# Fitting a helical minibinder to a CoA-binding domain protein

This site on a bacterial CoA-binding domain-containing protein poses a problem of mixed chemistry. Aromatic and aliphatic side chains lie among lysines, glutamines and histidines, so a binder must cover greasy surface without stranding polar groups. The structures and binding effects described here come from computation rather than experiment.

Target sequence: MKTTSRAAVEDFLAQRVLAVAGVSKNKKKFGNTIFRELREKGYRLFPVNPNAAEIDGEKCFSSLKELPEEVGGVIIVTPPAETAKVVKDAADAGIRRVWLQQGAETGEAISLGREKGLSVVHGECILMFAEPAAFPHKAHRWIWGLLGKLPR

Starting binder, 93 residues: DLLLRLQINQIINLARLRILRIALRILARMIRAAARAAEEARRAGNRRAYDRASILEDQLEYIYESLRREYREYRREYRENQRALRRVIAALA

Predicted structure:
Amino acid sequence: MKTTSRAAVEDFLAQRVLAVAGVSKNKKKFGNTIFRELREKGYRLFPVNPNAAEIDGEKCFSSLKELPEEVGGVIIVTPPAETAKVVKDAADAGIRRVWLQQGAETGEAISLGREKGLSVVHGECILMFAEPAAFPHKAHRWIWGLLGKLPR
Amino acid sequence: DLLLRLQINQIINLARLRILRIALRILARMIRAAARAAEEARRAGNRRAYDRASILEDQLEYIYESLRREYREYRREYRENQRALRRVIAALA
């Protein structure tokens, strides 16, 4: 089975400033979990949702074009049907790296990101790799390794 | 060649399915335990304990769904390869 390269994972996580598309007013959405956990790990994150003014007490931006500074990448945690549009929006905004969170990717979104010349990570949960990983994500990573799916 | 390749793939797929079945069973128990801890904390008025248990429950549910998706994928592959094996064996008769 094809796996995402380790170099692409490391390159994305080396970016200090990121956007998160797929956050919600519903705090239980996994995009919100990613936002909270990466912020706790020292990442500077800009939440993006056209239908929310605020996420977890922080300003939420309506689009990737309205971010107050350049970001090194965008983490996409949208329903699969929406993911390709967000990839296009990232490319249009000059963002060079996308992380299609596990479960959000489609063949269309992956192909579009590659056609636009973006670095595309897909099929991986970012919380497995953003150190220090909390216990549940370490366990997830360990099982991923047993399945032979860890990035090389 | 094709016969050997399919046989090897089926061994690997069975191992993957067994790993995932065990992991999913354990995760289901852990999710239930986290849900119980969250309810106990709620009744006790212990906000910090409630938040910790609720966060853990959400993390475990995500991982459960991640592995459940993989289980379905390997189960589909296993069944497809089983059908291919039957065809190859029939062609040798």
């Amino acid at each position: 089975m094809k796996t995402t390269s380790r170099a692409a994972v490391e390159d994305f996580l080396a970016q200090r400033v990121l956007a998160v598309a797929g956050v919600s007013k519903n705090k239980k959405k996994f995009g919100n979990t990613i936002f909270r956990e990466l912020r706790e790990k020292g990442y500077r994150l800009f939440p993006v949702n056209p239908n929310a003014a605020e996420i977890d007490g922080e300003k939420c931006f309506s689009s990737l074009k309205e971010l107050p500074e350049e970001v090194g990448g965008v983490i996409i945690v949208t329903p699969p049907a929406e993911t390709a549009k967000v990839v296009k929006d990232a490319a249009d905004a000059g963002i060079r790296r996308v992380w299609l969170q596990q479960g959000a990717e489609t063949g269309e979104a992956i192909s579009l990101g590659r056609e636009k010349g973006l670095s595309v990570v897909h099929g991986e949960c970012i919380l497995m790799f953003a150190e220090p990983a909390a216990f549940p994500h370490k366990a997830h990573r360990w099982i991923w390794g047993l399945l032979g799916k860890l990035p090389r | 060649d094709l016969l050997l390749r399919l046989q090897i793939n089926q061994i690997i797929n069975l191992a993957r399915l067994r790993i995932l079945r065990i992991a999913l069973r354990i995760l289901a128990r852990m999710i239930r335990a986290a849900a119980r801890a969250a309810e106990e904390a709620r009744r006790a008025g212990n906000r910090r304990a409630y938040d910790r248990a609720s966060i853990l429950e959400d993390q475990l549910e995500y991982i459960y769904e991640s592995l459940r998706r993989e289980y379905r994928e390997y189960r589909r592959e296993y069944r497809e390869n089983q059908r291919a094996l039957r065809r190859v064996i029939a062609a040798l008769a």

The binder's first helix meets target L146 and L147, while its second runs from target K28, past F30 and H140, to W144 and K149. Every replacement is in the binder and is made on the running best, initially the starting design.

## 1. I19L/E77Y

I19L/E77Y leaves predicted binding about level, and the starting design stays. On the first helix, leucine 19 adds target L147 to the isoleucine's contact with L146, without evident benefit. Position 77, on the second helix, has no lasting target contact with either side chain.

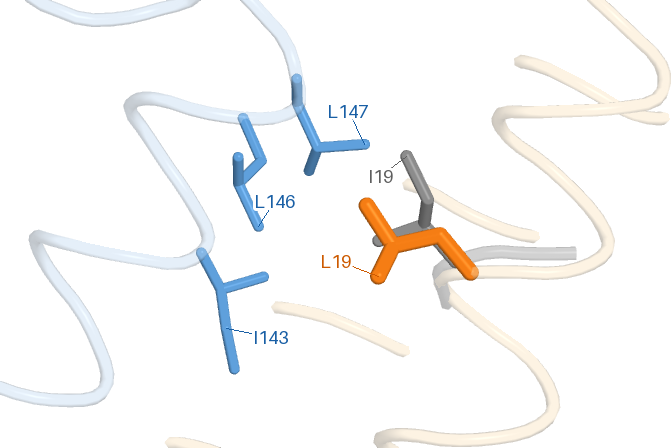
I19L beside target I143, L146 and L147, with the old side chain gray, the new one orange and target residues blue. The close-ups each come from a single predicted structure, whose polar contacts are dashed; the discussion ignores those that don't recur across predictions.

## 2. D58T

D58T is predicted to bind better and becomes the running best. The second-helix aspartate forms a salt bridge with target K28, which threonine only grazes. Meanwhile binder Q59 gains target T33 and H137, and binder M30 reaches F135. An exposed ion pair may be worth less than this closer fit nearby.

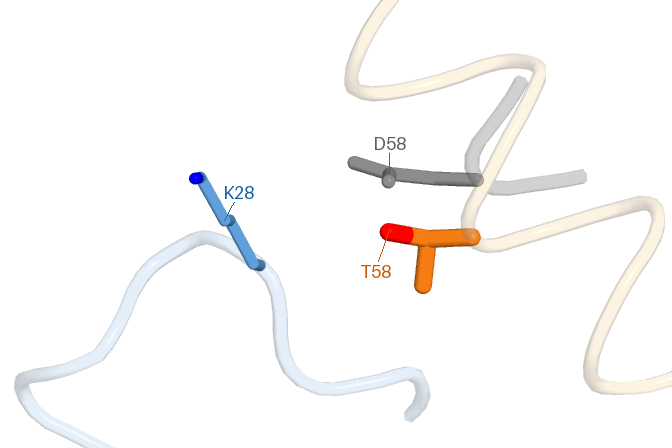
D58T beside target K28.

## 3. L67I/E70A

L67I/E70A is predicted to bind worse and is dropped. Further along the second helix, isoleucine 67 keeps the leucine's contacts with target I143 and W144. Alanine 70 nearly loses W144 and K149, and binder E73 takes over the salt bridge to that lysine. Thinner packing or isoleucine's poorer helix propensity could be responsible.

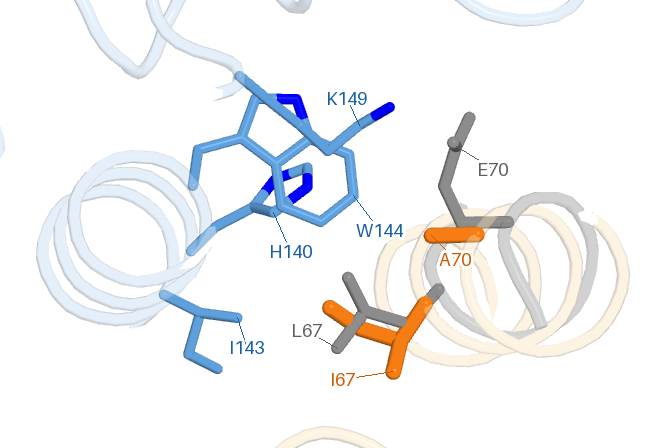
L67I/E70A with target H140, I143, W144 and K149.

## 4. A35G

A35G makes no appreciable difference to predicted binding and is not kept. Neither residue at this first-helix position engages the target.

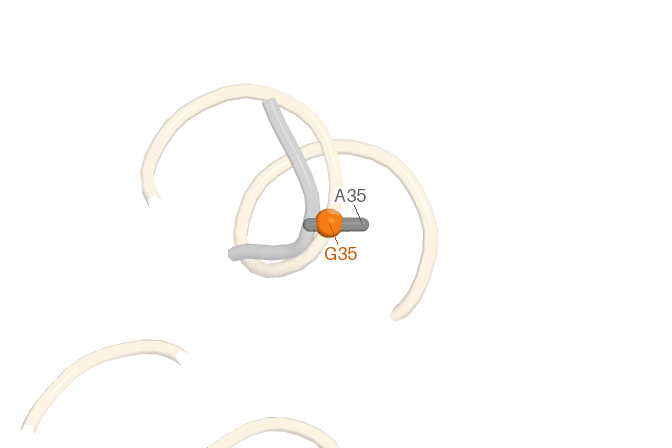
A35G, with no target residue near enough to draw.

## 5. L20A/Y62H

With L20A/Y62H, the design is predicted to bind worse, so the running best stands. Alanine 20 cannot reach target L147 as the first-helix leucine does. On the second helix, histidine 62 retains target F30 and the hydrogen bond to Q101, but loses the tyrosine's contact with C125 and its bond to the Q102 backbone. Binder S66 also loses its bond to target H140. Either replacement could contribute.

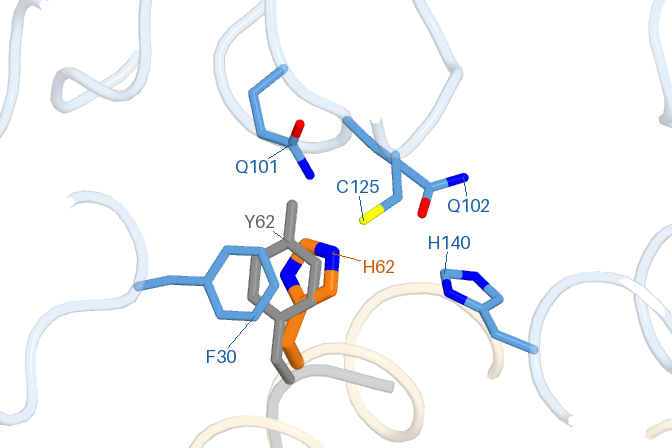
Y62H among target F30, Q101, Q102, C125 and H140.

## 6. I19R/I55A

I19R/I55A is predicted to bind far worse and is discarded. No reliable bound arrangement emerges, so there are no new contacts to read. Previously, binder I19 only brushes target L146 and L147, and I55, on the second helix, brushes R36. A charge beside the leucines may be unwelcome, but these slight contacts do not explain so large a loss.

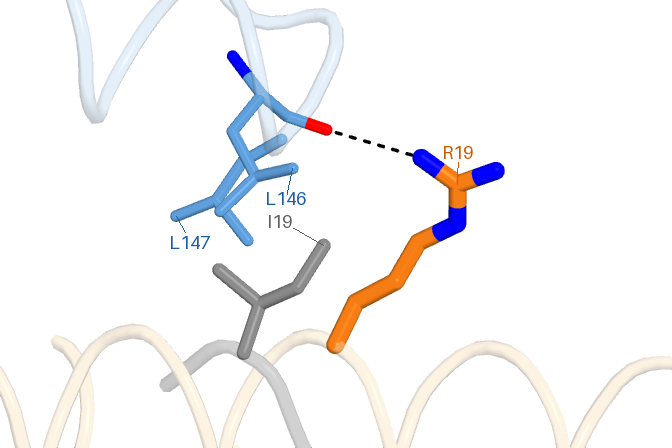
I19R with target L146 and L147.

## 7. I55T/Q59I/Y74F

I55T/Q59I/Y74F is predicted to bind better, and all three second-helix replacements carry forward. Isoleucine 59 gives up the glutamine's hydrogen bond to target E37 but still covers T33, P136 and H137. Phenylalanine 74 settles against target L147, which tyrosine only skims, and position 55 remains marginal to R36. Binder R16 also gains a bond to the L147 backbone. Better nonpolar packing is a plausible reason, though no single replacement can claim it.

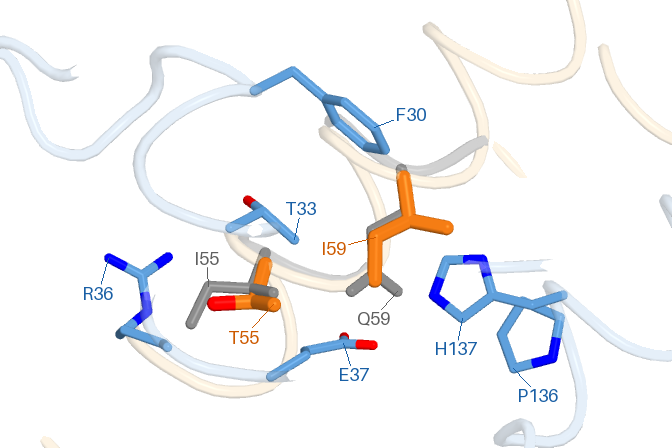
Q59I and I55T near target F30, T33, R36, E37, P136 and H137.

## 8. Y62H/E70A

The Y62H/E70A variant is predicted to bind better and takes over as the running best. Histidine 62 lies against target F30, Q101 and Q102, keeping the Q101 hydrogen bond but giving up C125 and the Q102 backbone bond. Alanine 70 loses the salt bridge yet stays against target W144 and K149. Binder R16 now also bonds to the target's L146 backbone, and T58 bonds to the K28 backbone and meets F30.

Both replacements appeared in poorer variants, with different partners and on an earlier design. Here the smaller side chains may let the helices seat more closely.

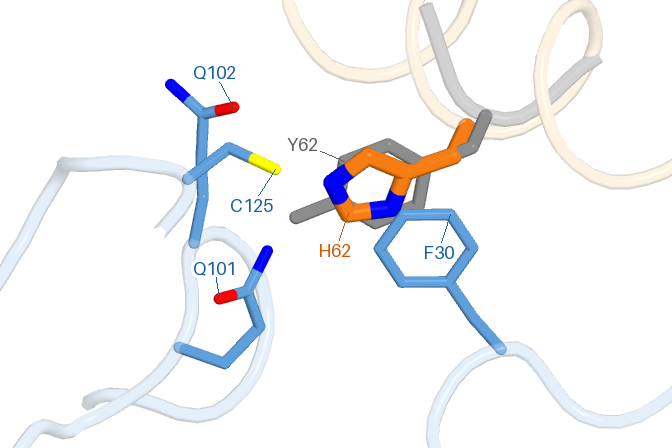
Y62H with target F30, Q101, Q102 and C125.

## 9. L20F/I59V/L67M

L20F/I59V/L67M is predicted to bind far worse and is rejected. Phenylalanine 20 still meets target L147, valine 59 keeps H137 but loses T33, and methionine 67 adds L147 to I143 and W144. Binder R16 loses its hold on both target leucines, perhaps because the new side chains crowd it away from L147.

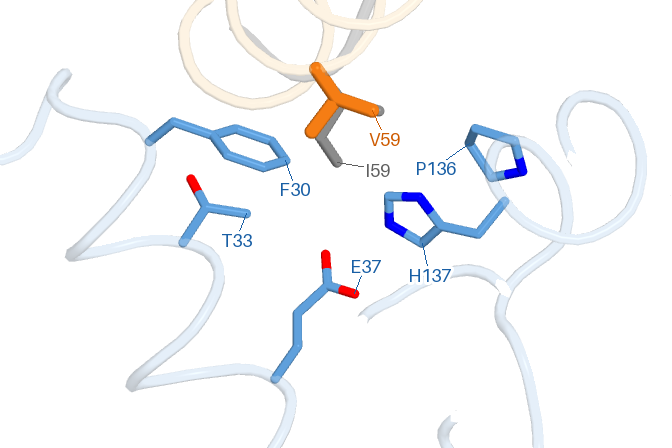
I59V near target F30, T33, E37, P136 and H137.

## 10. A15R/S54T/R76Q

Predicted binding holds steady with A15R/S54T/R76Q, which is not adopted. Positions 15 and 76, on the first and second helices respectively, stay clear of the target. Threonine 54, like serine, only grazes target K28. Binder R16 loses its bond to the L146 backbone at no apparent cost.

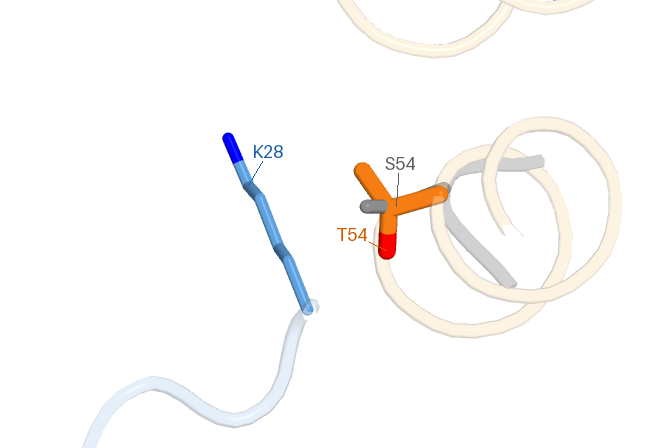
S54T beside target K28.

## 11. I59L

I59L is predicted to bind worse, so isoleucine stays. Leucine keeps target H137 and trades T33 for F30 and P136, while binder H62 loses its packing against Q101. Since the two side chains are isomers, shape is the likely issue: branching close to the backbone seems to suit this spot.

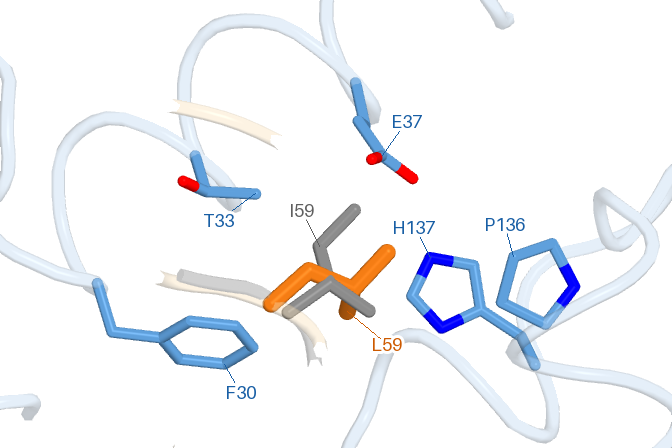
I59L near target F30, T33, E37, P136 and H137.

## 12. S54T/I63M

S54T/I63M is predicted to bind about as well as the running best, which remains in place. Threonine 54 now rests against target K28. Midway along the second helix, methionine 63 keeps target H140 and exchanges P136 for A139. Binder I59 picks up P136, which may compensate.

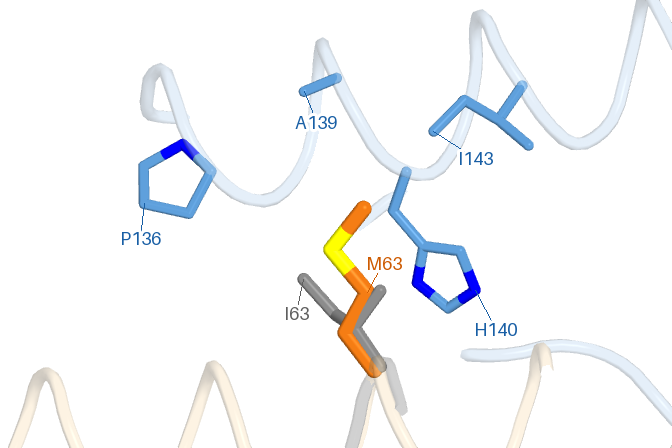
I63M with target P136, A139, H140 and I143.

## 13. R16E/S54Q/I63V

For R16E/S54Q/I63V the prediction is far worse binding, and it is set aside. Glutamate 16 still touches target L147 but cannot donate arginine's hydrogen bonds to the L146 and L147 backbone. These residues end a helix, where exposed carbonyls generally favor a positive charge. Glutamine 54 reaches target K28, valine 63 keeps H140 but loses P136, and binder H62 lets go of Q101 and Q102. The charge reversal is a likely contributor, but is not tested alone.

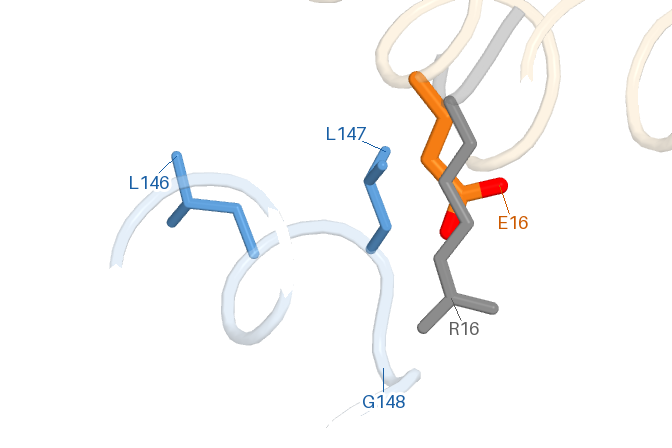
R16E beside target L146, L147 and G148.

## 14. E40R/I63M

E40R/I63M leaves predicted binding essentially unchanged and is not retained. Position 40, on the first helix, stays out of contact. Methionine 63 again swaps target P136 for A139 while holding H140, suggesting room for a longer nonpolar side chain.

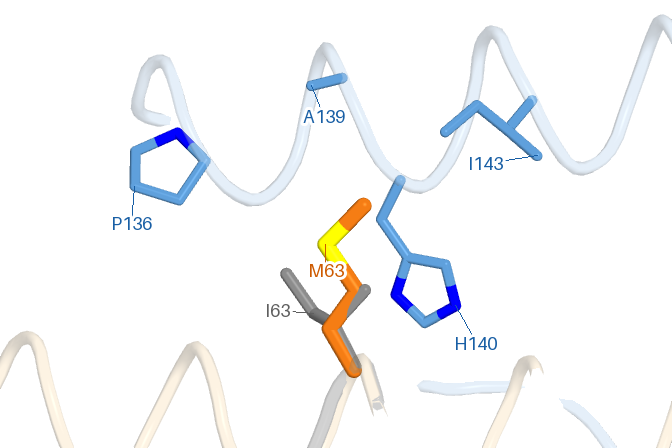
I63M with target P136, A139, H140 and I143.

## 15. R18Q/T58I/H62Y

R18Q/T58I/H62Y comes out about even in predicted binding, so the running best continues. First-helix position 18 has no target partner. Isoleucine 58 leans against target K28 but loses the backbone bond and F30, while tyrosine 62 recovers C125 and the Q102 backbone bond. These changes may offset each other, and either ring appears workable at 62.

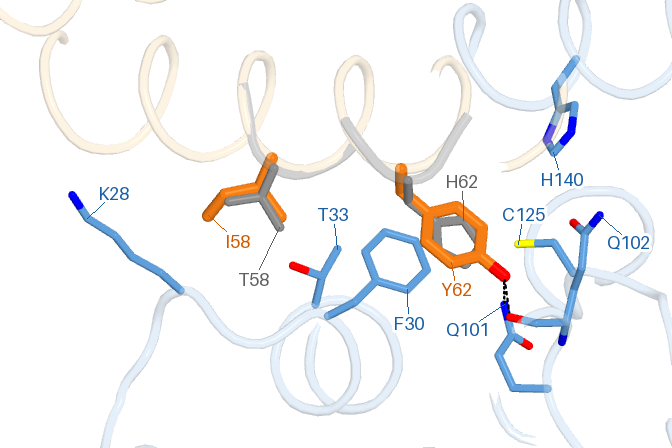
H62Y and T58I with target K28, F30, T33, Q101, Q102, C125 and H140.

## 16. L20Y/H62Q

L20Y/H62Q is predicted to bind worse and goes no further. Tyrosine 20 keeps target L147, but binder R16 loses its backbone bonds, echoing the variant with phenylalanine at 20. Glutamine 62 retains target F30 and bonds to the Q102 backbone, losing Q101. Crowding at 20 and the missing ring at 62 are both plausible costs.

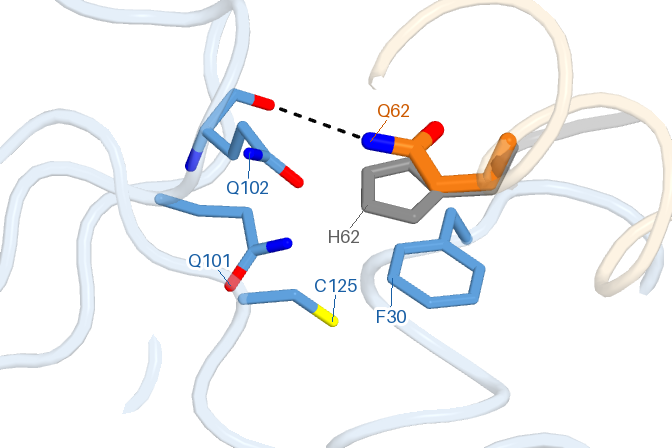
H62Q with target F30, Q101, Q102 and C125.

## 17. R16Y/I59N

The R16Y/I59N pair is predicted to bind worse and is not carried forward. Tyrosine 16 touches target L147 without arginine's backbone bonds. Asparagine 59 bonds to target E37 and meets P136 and H137, but leaves T33. Neighboring binder T58 and H62 also lose contacts, and the new hydrogen bond apparently cannot cover these losses.

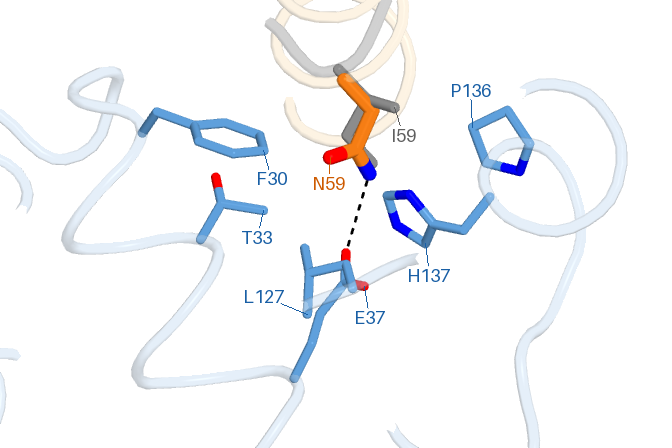
I59N near target F30, T33, E37, L127, P136 and H137.

## 18. H62G/E73K

H62G/E73K is predicted to bind worse, leaving the running best unchanged. Glycine 62 abandons target Q101 and Q102 and scarcely reaches F30. On the same helix, lysine 73 turns the salt bridge with target K149 into a meeting of like charges. Both the gap and the repulsion could hurt.

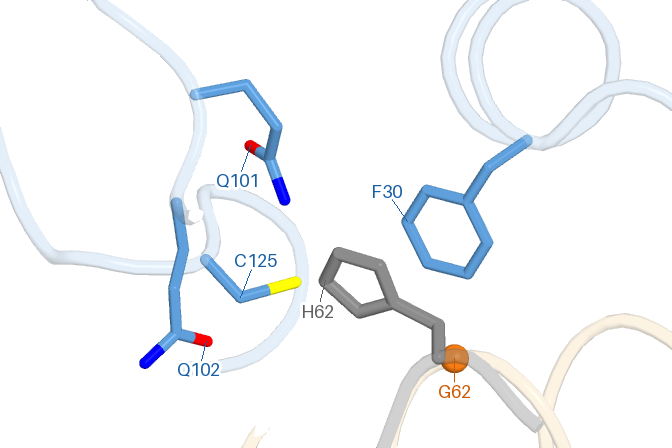
H62G with target F30, Q101, Q102 and C125.

## What this target wants

The overall best is variant 8, carrying I55T/D58T/Q59I/Y62H/E70A/Y74F. It is predicted to bind far better than the starting design, with a confidently modelled interface.

Final sequence: DLLLRLQINQIINLARLRILRIALRILARMIRAAARAAEEARRAGNRRAYDRASTLETILEHIYESLRRAYREFRREYRENQRALRRVIAALA

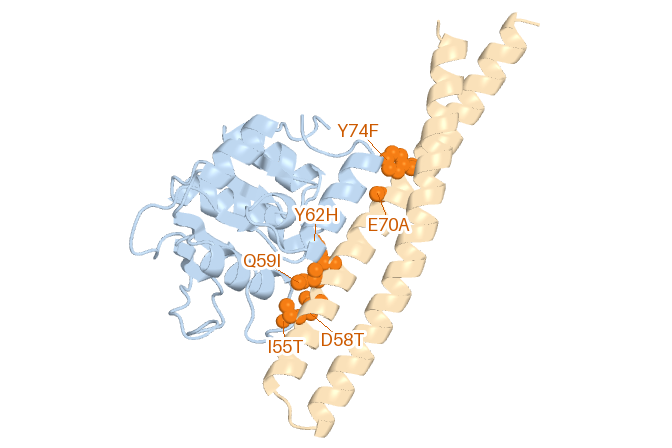
The final complex, with the target pale blue, the binder pale orange and side chains that differ from the start as orange spheres.

On the binder's first helix, the predictions favor arginine at 16, bonding to the target's L146 and L147 backbone, and leucine at 20 against L147. On the second, they favor threonine over aspartate at 58 near target K28, isoleucine at 59 against T33 and H137, and histidine or tyrosine at 62 between F30 and Q101. Isoleucine or methionine at 63 covers target H140, and leucine at 67 covers I143 and W144.

The best design also uses binder S66 to bond with target Q102 and H140, a small A70 against W144, an acidic E73 opposite K149, and F74 against L147.

The clearest thing to avoid is leucine at 59. With less certainty, because they came in combinations, the predictions also disfavor replacing R16 or L20, arginine at 19, valine at 59 or 63, isoleucine or methionine at 67, losing the ring at 62, and a positive charge at 73.